User: The target is a Roadblock/LAMTOR2 domain-containing protein from a Planctomycetota bacterium.

Target sequence: MIDILQALNQAPGIKGSMIVTEDGLVVQEDLGPTLDKETVSALSANIIMTTKRMISKLGWKTFKRYILSAAYGRIVLHDLNGPFLVVVTDMNIKVDQILIEIASAAKKFQKKKQISG

Starting antibody Fv, numbered sequentially along each chain: VH: EVKLVESGGDLVKPGGSLKLSCAASGFTFGGYLMSWVRQTPDKRLEWVATINYLFGLTYYPDSVKGRFTISRDNAKNTLYLQMSSLKSEDTAMYYCARFQSDDEGGMDYWGQGTTVTVSS VL: DIELTQSPSSLTVTAGEKVTMSCKSSQSLYFKSWNKNYLTWYQQKPGQPPKLLIYWASTRDSGVPDRFTGSGSGRDFTLTISSVQAEDLAVYYCQNLLKYPFTFGAGTKLELK

Here is the predicted structure of the unmutated complex.
């Protein structure tokens, strides 16, 4: 699990990654030195809860991935069918490249989850 | 060319409040991690606060958490430190510092500092 | 919290001598994902703010003379000045930048005879 996050963090522009539950419990983290797990997990939980409420009002059943772009960085949340993969990036990595890296990591995470349980 | 100028340091009584400012120029302020670092009279350096460029994430040591608030105004290129419930151990020279842009390996520019004295 | 222990607390040397100072961390400062040690050295001359000298344990900041060499990994780090110059009179601080809180060492004061 940590090896998947460590590999993901090799991509230039990724500042850290973690796996959290939708209520903010940290399952695993590999955040870069300038990020803090409690701060990022709390932000992630707020984003997940707010987004699910909005999506439900629109009649949409689910979402798979969420990209929130600020002026100088991004947070990406990817649903792992229960927990979320959270990735923090700067603006130097293009969105398409982020999606490729996240899809690869998510697939590896799901394979390890299926094998162990 | 990169310039950081702190202001707002003063003599205050214990329990008092003070707001420090840091005017930044010569770089794209909003894209940088910014910190306050203080130097106490015995010349020790202590990290005080960091504010991230992403969603205003902030970080503090236990010694100031709950009493100090770092903030930024990217439109004014200004960093702030709001200090409250000041104690004598908060007496120090307060520096504004910028992190390097890539990989954040060090604080590459520092201001000249502003002095805060907490005394009865 | 990561504690940094610098030694010696002060050094008195003659110009042209080689000096070595130590920074020891209570925990490893190695970040495996980026293969970097997040130990930073600053120089502070009298009456001036600190100046970035070395980051990632061994990388000199732009404009830092070649006589300054940072080395070490994990928990043990060294700053070496190969031939001390008069302008090197300063206090040298190490800092943890691996994880919050970003603690500093107490400094090593370099004096010239």
């Amino acid at each position: 699990m940590i090896d998947i996050l460590q590999a993901l963090n090799q991509a230039p522009g990724i500042k850290g990654s973690m796996i959290v539950t939708e209520d903010g419990l940290v399952v695993q983290e590999d955040l870069g030195p300038t990020l803090d797990k409690e701060t990022v997990s709390a932000l992630s939980a707020n984003i997940i809860m707010t987004t699910k409420r909005m999506i439900s009002k629109l009649g949409w059943k689910t979402f798979k991935r969420y990209i929130l772009s600020a002026a100088y960085g991004r947070i990406v949340l990817h649903d792992l069918n229960g927990p979320f993969l959270v990735v923090v990036t700067d603006m130097n990595i293009k969105v398409d490249q982020i999606l490729i890296e996240i899809a690869s990591a998510a697939k590896k995470f799901q394979k390890k989850k299926q094998i162990s349980g | 060319e990169v310039k950081l100028v702190e202001s707002g340091g003063d003599l205050v009584k214990p329990g008092g409040s003070l707001k420090l400012s840091c005017a930044a120029s010569g770089f794209t302020f909003g894209g940088y991690l910014m910190s306050w670092v203080r130097q106490t009279p015995d010349k020790r350096l202590e990290w005080v606060a960091t504010i991230n460029y992403l969603f205003g994430l902030t970080y503090y040591p236990d010694s100031v958490k709950g009493r100090f608030t770092i903030s930024r105004d990217n439109a004014k290129n200004t960093l702030y430190l709001q200090m409250s419930s000041l104690k004598s151990e908060d007496t120090a020279m307060y520096y504004c510092a910028r992190f390097q842009s890539d990989d954040e390996g060090g604080m590459d520019y520092w201001g000249q500092g502003t002095t805060v004295t907490v005394s009865s | 919290d990561i504690e940094l222990t610098q030694s010696p607390s002060s050094l008195t040397v003659t110009a042209g001598e080689k000096v070595t100072m130590s920074c020891k961390s209570s925990q490893s400062l190695y970040f495996k994902s980026w293969n970097k040690n997040y130990l930073t050295w600053y120089q502070q001359k009298p009456g001036q703010p600190p100046k970035l000298l070395i980051y990632w344990a061994s990388t000199r900041d732009s404009g830092v003379p070649d006589r300054f060499t940072g080395s070490g990994s994990g928990r043990d780090f060294t700053l070496t000045i190969s031939s001390v110059q008069a302008e090197d009179l300063a206090v040298y601080y190490c800092q943890n930048l691996l994880k919050y809180p970003f603690t500093f060492g107490a400094g090593t004061k370099l004096e010239l005879k």

Expert: All structures and binding effects here are predictions from modelled interfaces, not measurements.

User: VH Gly31, in CDR-H1, grazes target Tyr72. What happens to predicted binding with VH p.Gly31Asp?

Expert: Binding probably deteriorates sharply, so the starting design remains the reference. No reliable complex emerges, leaving the cause uncertain; this position may have little room for a side chain.

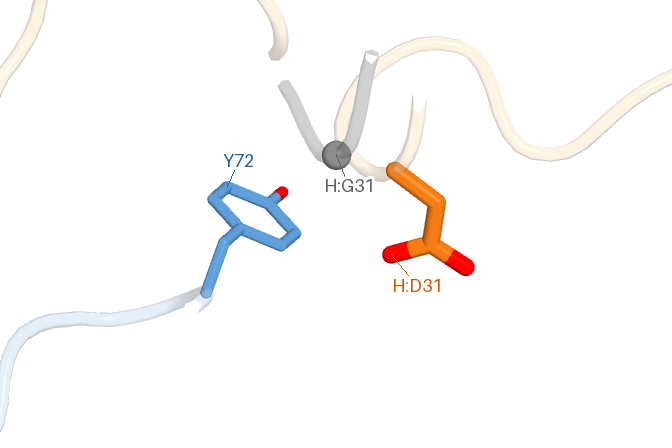
VH p.Gly31Asp near target Tyr72, with the old residue gray, the new one orange and the target blue. Only one of the repeated predictions is pictured each time, with dashes for its possible hydrogen bonds; only those that persist from model to model count as bonds in the text.

User: Would you expect VH p.Gly31Ile, at the same spot beside target Tyr72, to help engagement?

Expert: No, it should hinder engagement, and the reference stays. Again the binding mode is uncertain. Since both charged and hydrophobic replacements do worse, glycine's small size or backbone flexibility may matter.

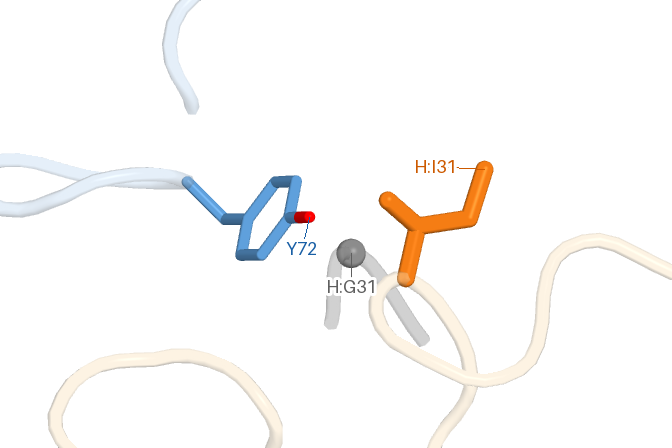
VH p.Gly31Ile near target Tyr72.

User: VL Phe102, in CDR-L3, lightly brushes target Pro33 and Thr34. Is VL p.Phe102Trp predicted to bind more weakly than the reference, or more strongly?

Expert: More strongly, most likely, and it becomes the reference. Tryptophan makes the same light contacts, but VH Asn52 gains a hydrogen bond to target Thr34's backbone and VH Phe99 settles against that residue. VH Asp103 replaces VH Glu104 in a salt bridge with target Lys15. The larger ring may act indirectly, by repositioning neighboring loops.

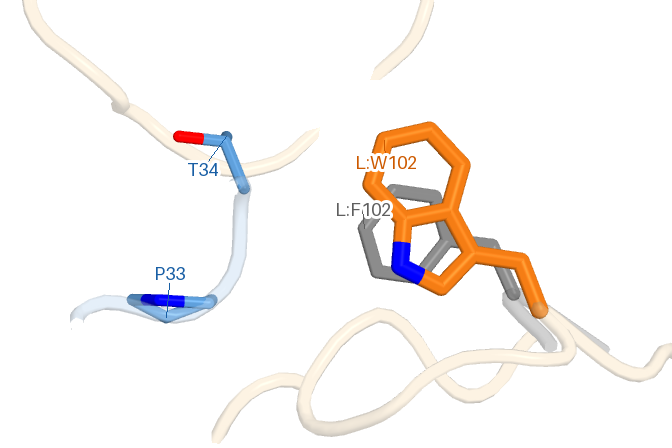
VL p.Phe102Trp with target Pro33 and Thr34.

User: VH Leu33 rests against target Thr34, and VH Tyr53, in CDR-H2, against target Tyr72. True or false: with VH p.Leu33Ile + p.Tyr53Arg, predicted binding falls below the reference.

Expert: False; predicted binding improves, and both substitutions are kept. Each preserves its predecessor's contact, and arginine adds a salt bridge to target Asp90, despite approaching the positive target Lys15. VH Glu104 resumes its pairing with that lysine. The Asp90 bridge could explain the gain, though this mutant cannot separate the two substitutions.

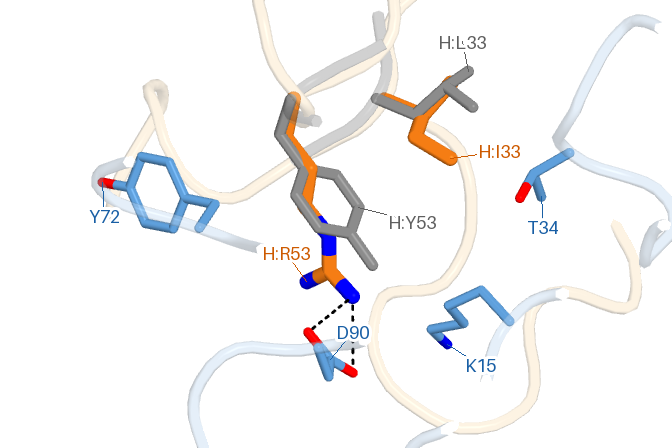
VH p.Leu33Ile + p.Tyr53Arg with target Lys15, Thr34, Tyr72 and Asp90.

User: In CDR-H2, VH Phe55 covers target Leu68, Ala70, Arg74 and Ile75, while VH Leu57 meets target Thr39. Rate VH p.Phe55Met + p.Leu57Glu as positive, negative or null for predicted affinity.

Expert: Negative, most likely; neither is kept. Methionine retains target Ile75 and reaches Leu43 but loses the ring's other contacts, while glutamate only skims target Leu35 and Thr39. Reduced coverage of a largely hydrophobic surface, a charge placed beside it, or both could be responsible.

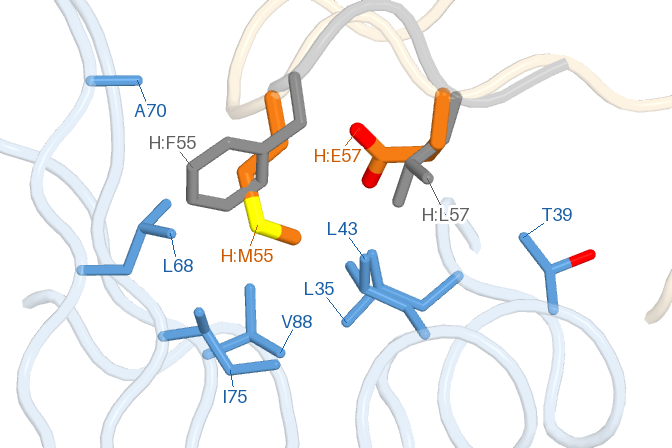
VH p.Phe55Met + p.Leu57Glu with target Leu35, Thr39, Leu43, Leu68, Ala70 and Ile75.

User: VH Thr58 has only glancing contact with target Thr39. What is VH p.Thr58Ile expected to do to binding?

Expert: Binding probably stays level, and the reference is unchanged. Isoleucine is just as peripheral, so its extra hydrophobic surface apparently finds little to bury.

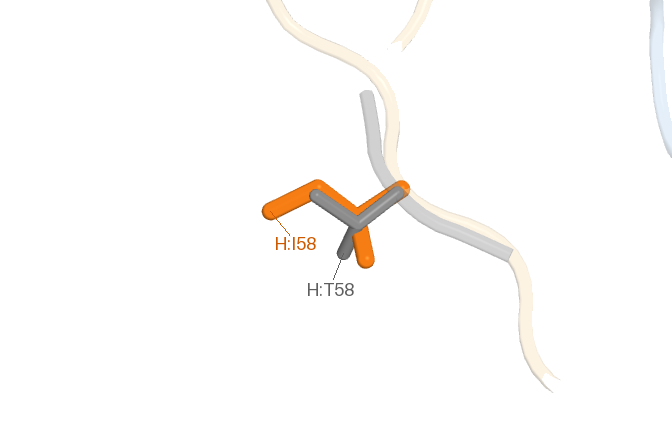
VH p.Thr58Ile, with no target residue close enough to be drawn.

User: VH Leu54 lies against Gly73 and Val88 in the target's strands. Would you expect VH p.Leu54Ile to help?

Expert: Yes, it should help, and it joins the reference. Isoleucine touches the same residues, while VL Tyr100 gains a hydrogen bond to target Pro33's backbone. Branching nearer the backbone may improve the fit, but the local contacts do not explain the gain.

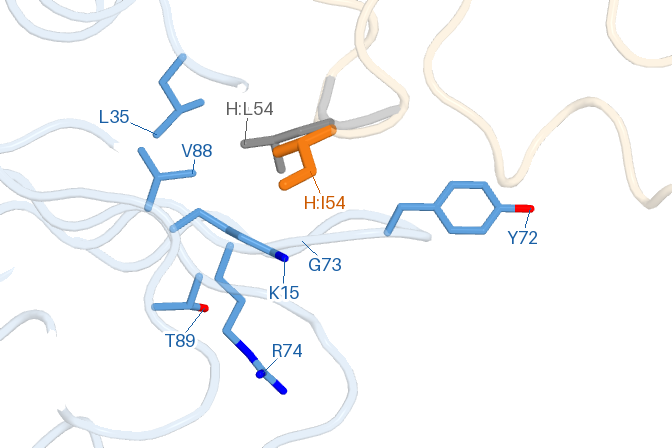
VH p.Leu54Ile with nearby target residues, including Gly73 and Val88.

User: VH Arg53 contacts target Tyr72, pairs with Asp90 and sits near Lys15. Is VH p.Arg53Ser predicted to bind more weakly or more strongly?

Expert: More weakly, most likely, so arginine stays. Serine still touches target Tyr72 but cannot form the Asp90 salt bridge. That pairing seems to outweigh any repulsion from target Lys15.

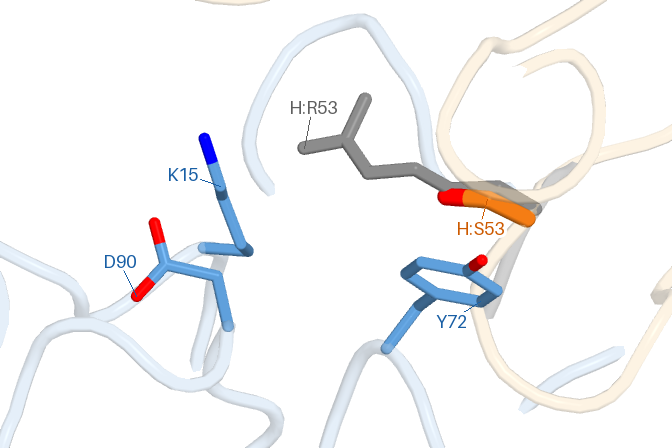
VH p.Arg53Ser with target Lys15, Tyr72 and Asp90.

User: Besides those VH Arg53 contacts, VL Lys32 leans on target Gln6 and VL Trp102 grazes target Pro33. True or false: VH p.Arg53Trp + VL p.Lys32Leu + VL p.Trp102Phe is expected to bind less well than the reference.

Expert: True, predicted binding is far poorer, and none is kept. The complex cannot be modelled reliably. Removing the salt-bridging arginine and reversing the helpful VL tryptophan substitution may both contribute, but their shares and the leucine's are unknown.

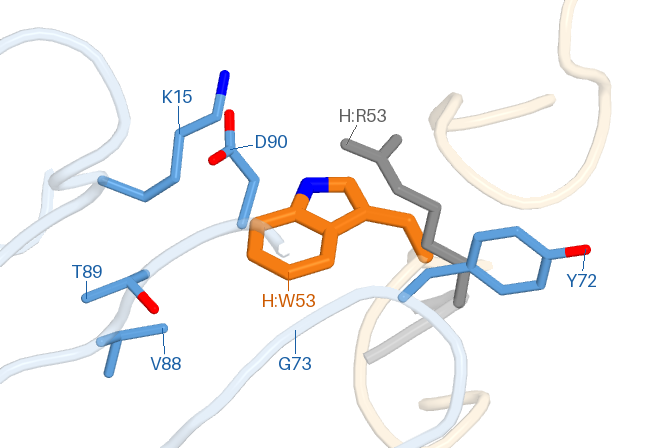
VH p.Arg53Trp with nearby target residues, including Lys15, Tyr72 and Asp90.

User: VH Glu104, in CDR-H3, pairs with target Lys15 and touches Thr34, while VH Arg53 pairs with target Asp90. How would you rate VH p.Arg53Asn + p.Glu104Asp for computed affinity?

Expert: Negative, most likely; the reference stands. Asparagine keeps only target Tyr72, and the shorter aspartate contacts target Pro33 instead of Lys15. Both salt bridges disappear, suggesting that reach matters as well as charge.

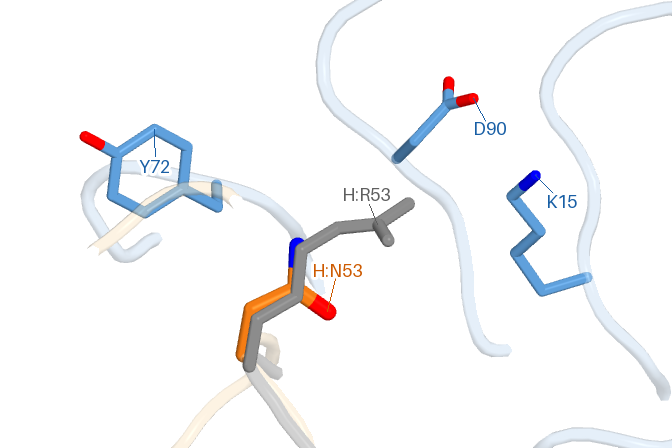
VH p.Arg53Asn with target Lys15, Tyr72 and Asp90.

User: VH Gly30 just reaches target Tyr72, and VH Glu104 contacts target Lys15 and Thr34. What happens with VH p.Gly30Ser + p.Glu104Arg?

Expert: Binding probably deteriorates, and both are dropped. Serine hydrogen-bonds to target Tyr72, but arginine finds no stable partner, and VH Asp103 takes over target Lys15. Reversing the charge near that lysine may cost more than the serine offers, though neither is tested alone.

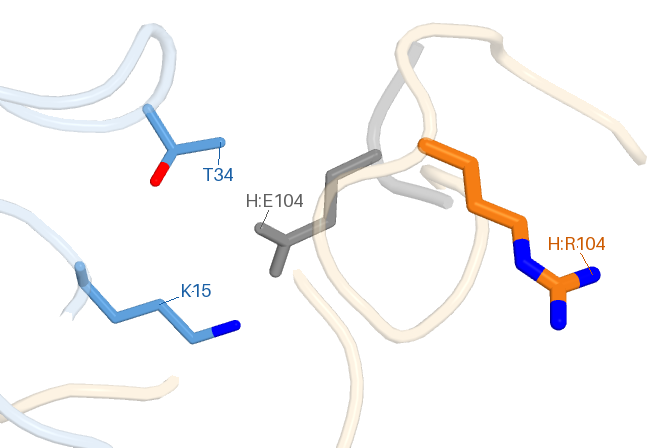
VH p.Glu104Arg with target Lys15 and Thr34.

User: VH Ile33 touches target Thr34, and VH Phe55 spans target Leu68, Ala70, Arg74 and Ile75. Should VH p.Ile33Ala + p.Phe55Tyr help engagement?

Expert: No, it should hinder engagement severely, so the reference holds. Without a dependable structure, the cause is speculative: alanine may leave a gap, or tyrosine's hydroxyl may fit poorly against the hydrophobic patch.

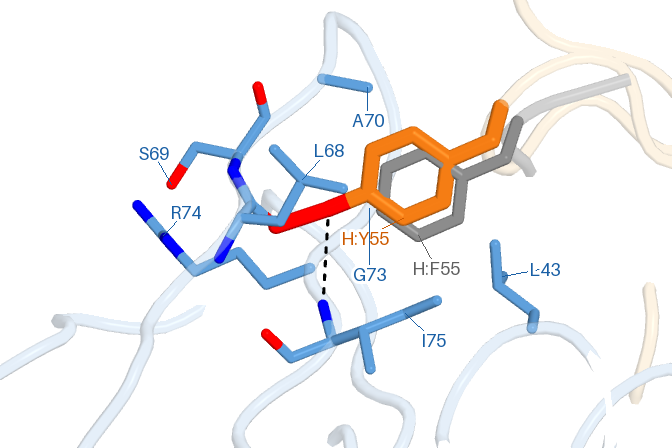
VH p.Phe55Tyr with nearby target residues, including Leu68, Ala70 and Ile75.

User: VH Tyr59 hydrogen-bonds to target Thr34's backbone and also contacts Leu35, Asp36 and Thr39. VH Phe55 covers its patch, and VH Glu104 pairs with target Lys15. Is VH p.Phe55His + p.Tyr59Gln + p.Glu104Gln predicted to be a weaker or stronger binder?

Expert: Weaker, most likely, and none carries forward. Histidine hydrogen-bonds to target Leu68's backbone and retains much of the patch. VH Gln59 touches only target Asp36, and VH Gln104 has no lasting contact, leaving target Lys15 to VH Asp103. A more polar ring, reduced packing and the lost charge could each contribute.

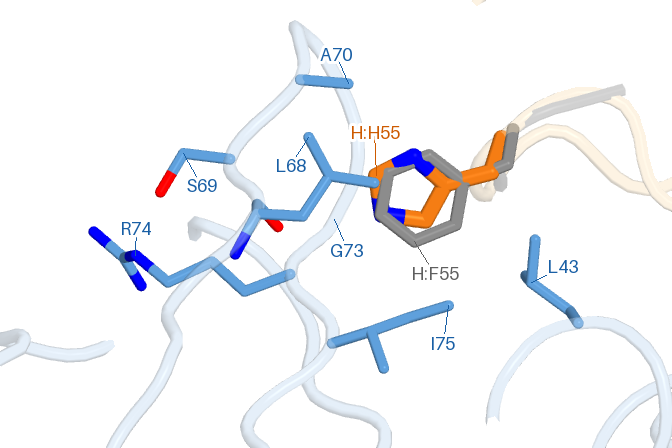
VH p.Phe55His with nearby target residues, including Leu68, Ala70 and Ile75.

User: VH Leu57 meets target Thr39, VH Tyr59 lies along target Thr34 to Asp36 and Thr39, and VL Phe31, in CDR-L1, contacts target Asp30 to Gly32. True or false: VH p.Leu57Phe + VH p.Tyr59Gln + VL p.Phe31Tyr is expected to bind less well than the reference.

Expert: False; it is predicted to bind better and becomes the reference. VH Phe57 reaches hydrophobic target Leu35, Val40 and Leu43. VH Gln59 touches target Asp36 and hydrogen-bonds to Thr39, while VL Tyr31 hydrogen-bonds to target Asn9 and Asp30. Broader hydrophobic burial and new polar pairings plausibly combine. No substitution earns sole credit, and VH Gln59 also appears in the preceding, poorer mutant.

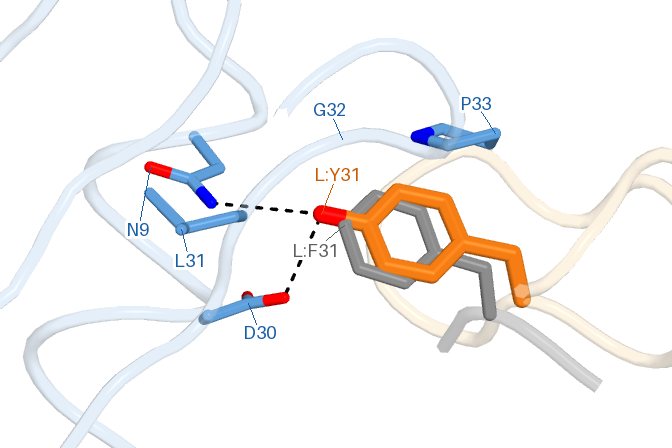
VL p.Phe31Tyr with target Asn9, Asp30, Leu31, Gly32 and Pro33.

User: Which design is best overall?

Expert: That last mutant, with a confidently modelled interface and far better predicted binding than the start.

Its sequence: VH: EVKLVESGGDLVKPGGSLKLSCAASGFTFGGYIMSWVRQTPDKRLEWVATINRIFGFTQYPDSVKGRFTISRDNAKNTLYLQMSSLKSEDTAMYYCARFQSDDEGGMDYWGQGTTVTVSS VL: DIELTQSPSSLTVTAGEKVTMSCKSSQSLYYKSWNKNYLTWYQQKPGQPPKLLIYWASTRDSGVPDRFTGSGSGRDFTLTISSVQAEDLAVYYCQNLLKYPWTFGAGTKLELK

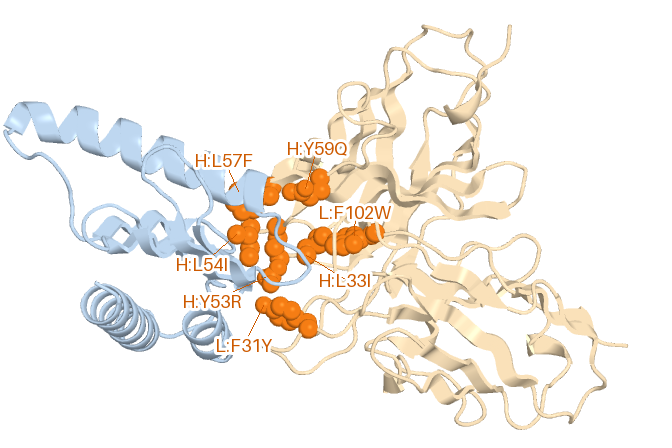
The final complex, with the target pale blue, the binder pale orange and changed side chains as orange spheres.

User: What does this target want from a binder?

Expert: The predictions favor hydrophobic CDR-H2 side chains: VH Ile54 against target Gly73 and Val88, with VH Phe55 and Phe57 covering the surface around target Leu35, Leu43, Leu68 and Ile75. They also favor long, complementary charges, with VH Arg53 facing target Asp90 and VH Glu104 facing target Lys15.

In the best model, the target's Gly32 to Asp36 loop is surrounded by VH Ile33, Asn52 and Gln59 and the aromatic VL Trp34, Tyr38, Tyr100 and Trp102. VL Tyr31 supplies hydrogen bonds to target Asn9 and Asp30.

The predictions argue against replacing VH Gly31 or Arg53. On evidence from combined substitutions only, they also discourage replacing VH Phe55, putting an acid at VH 57, shrinking VH Ile33, and shortening, neutralizing or reversing the charge of VH Glu104.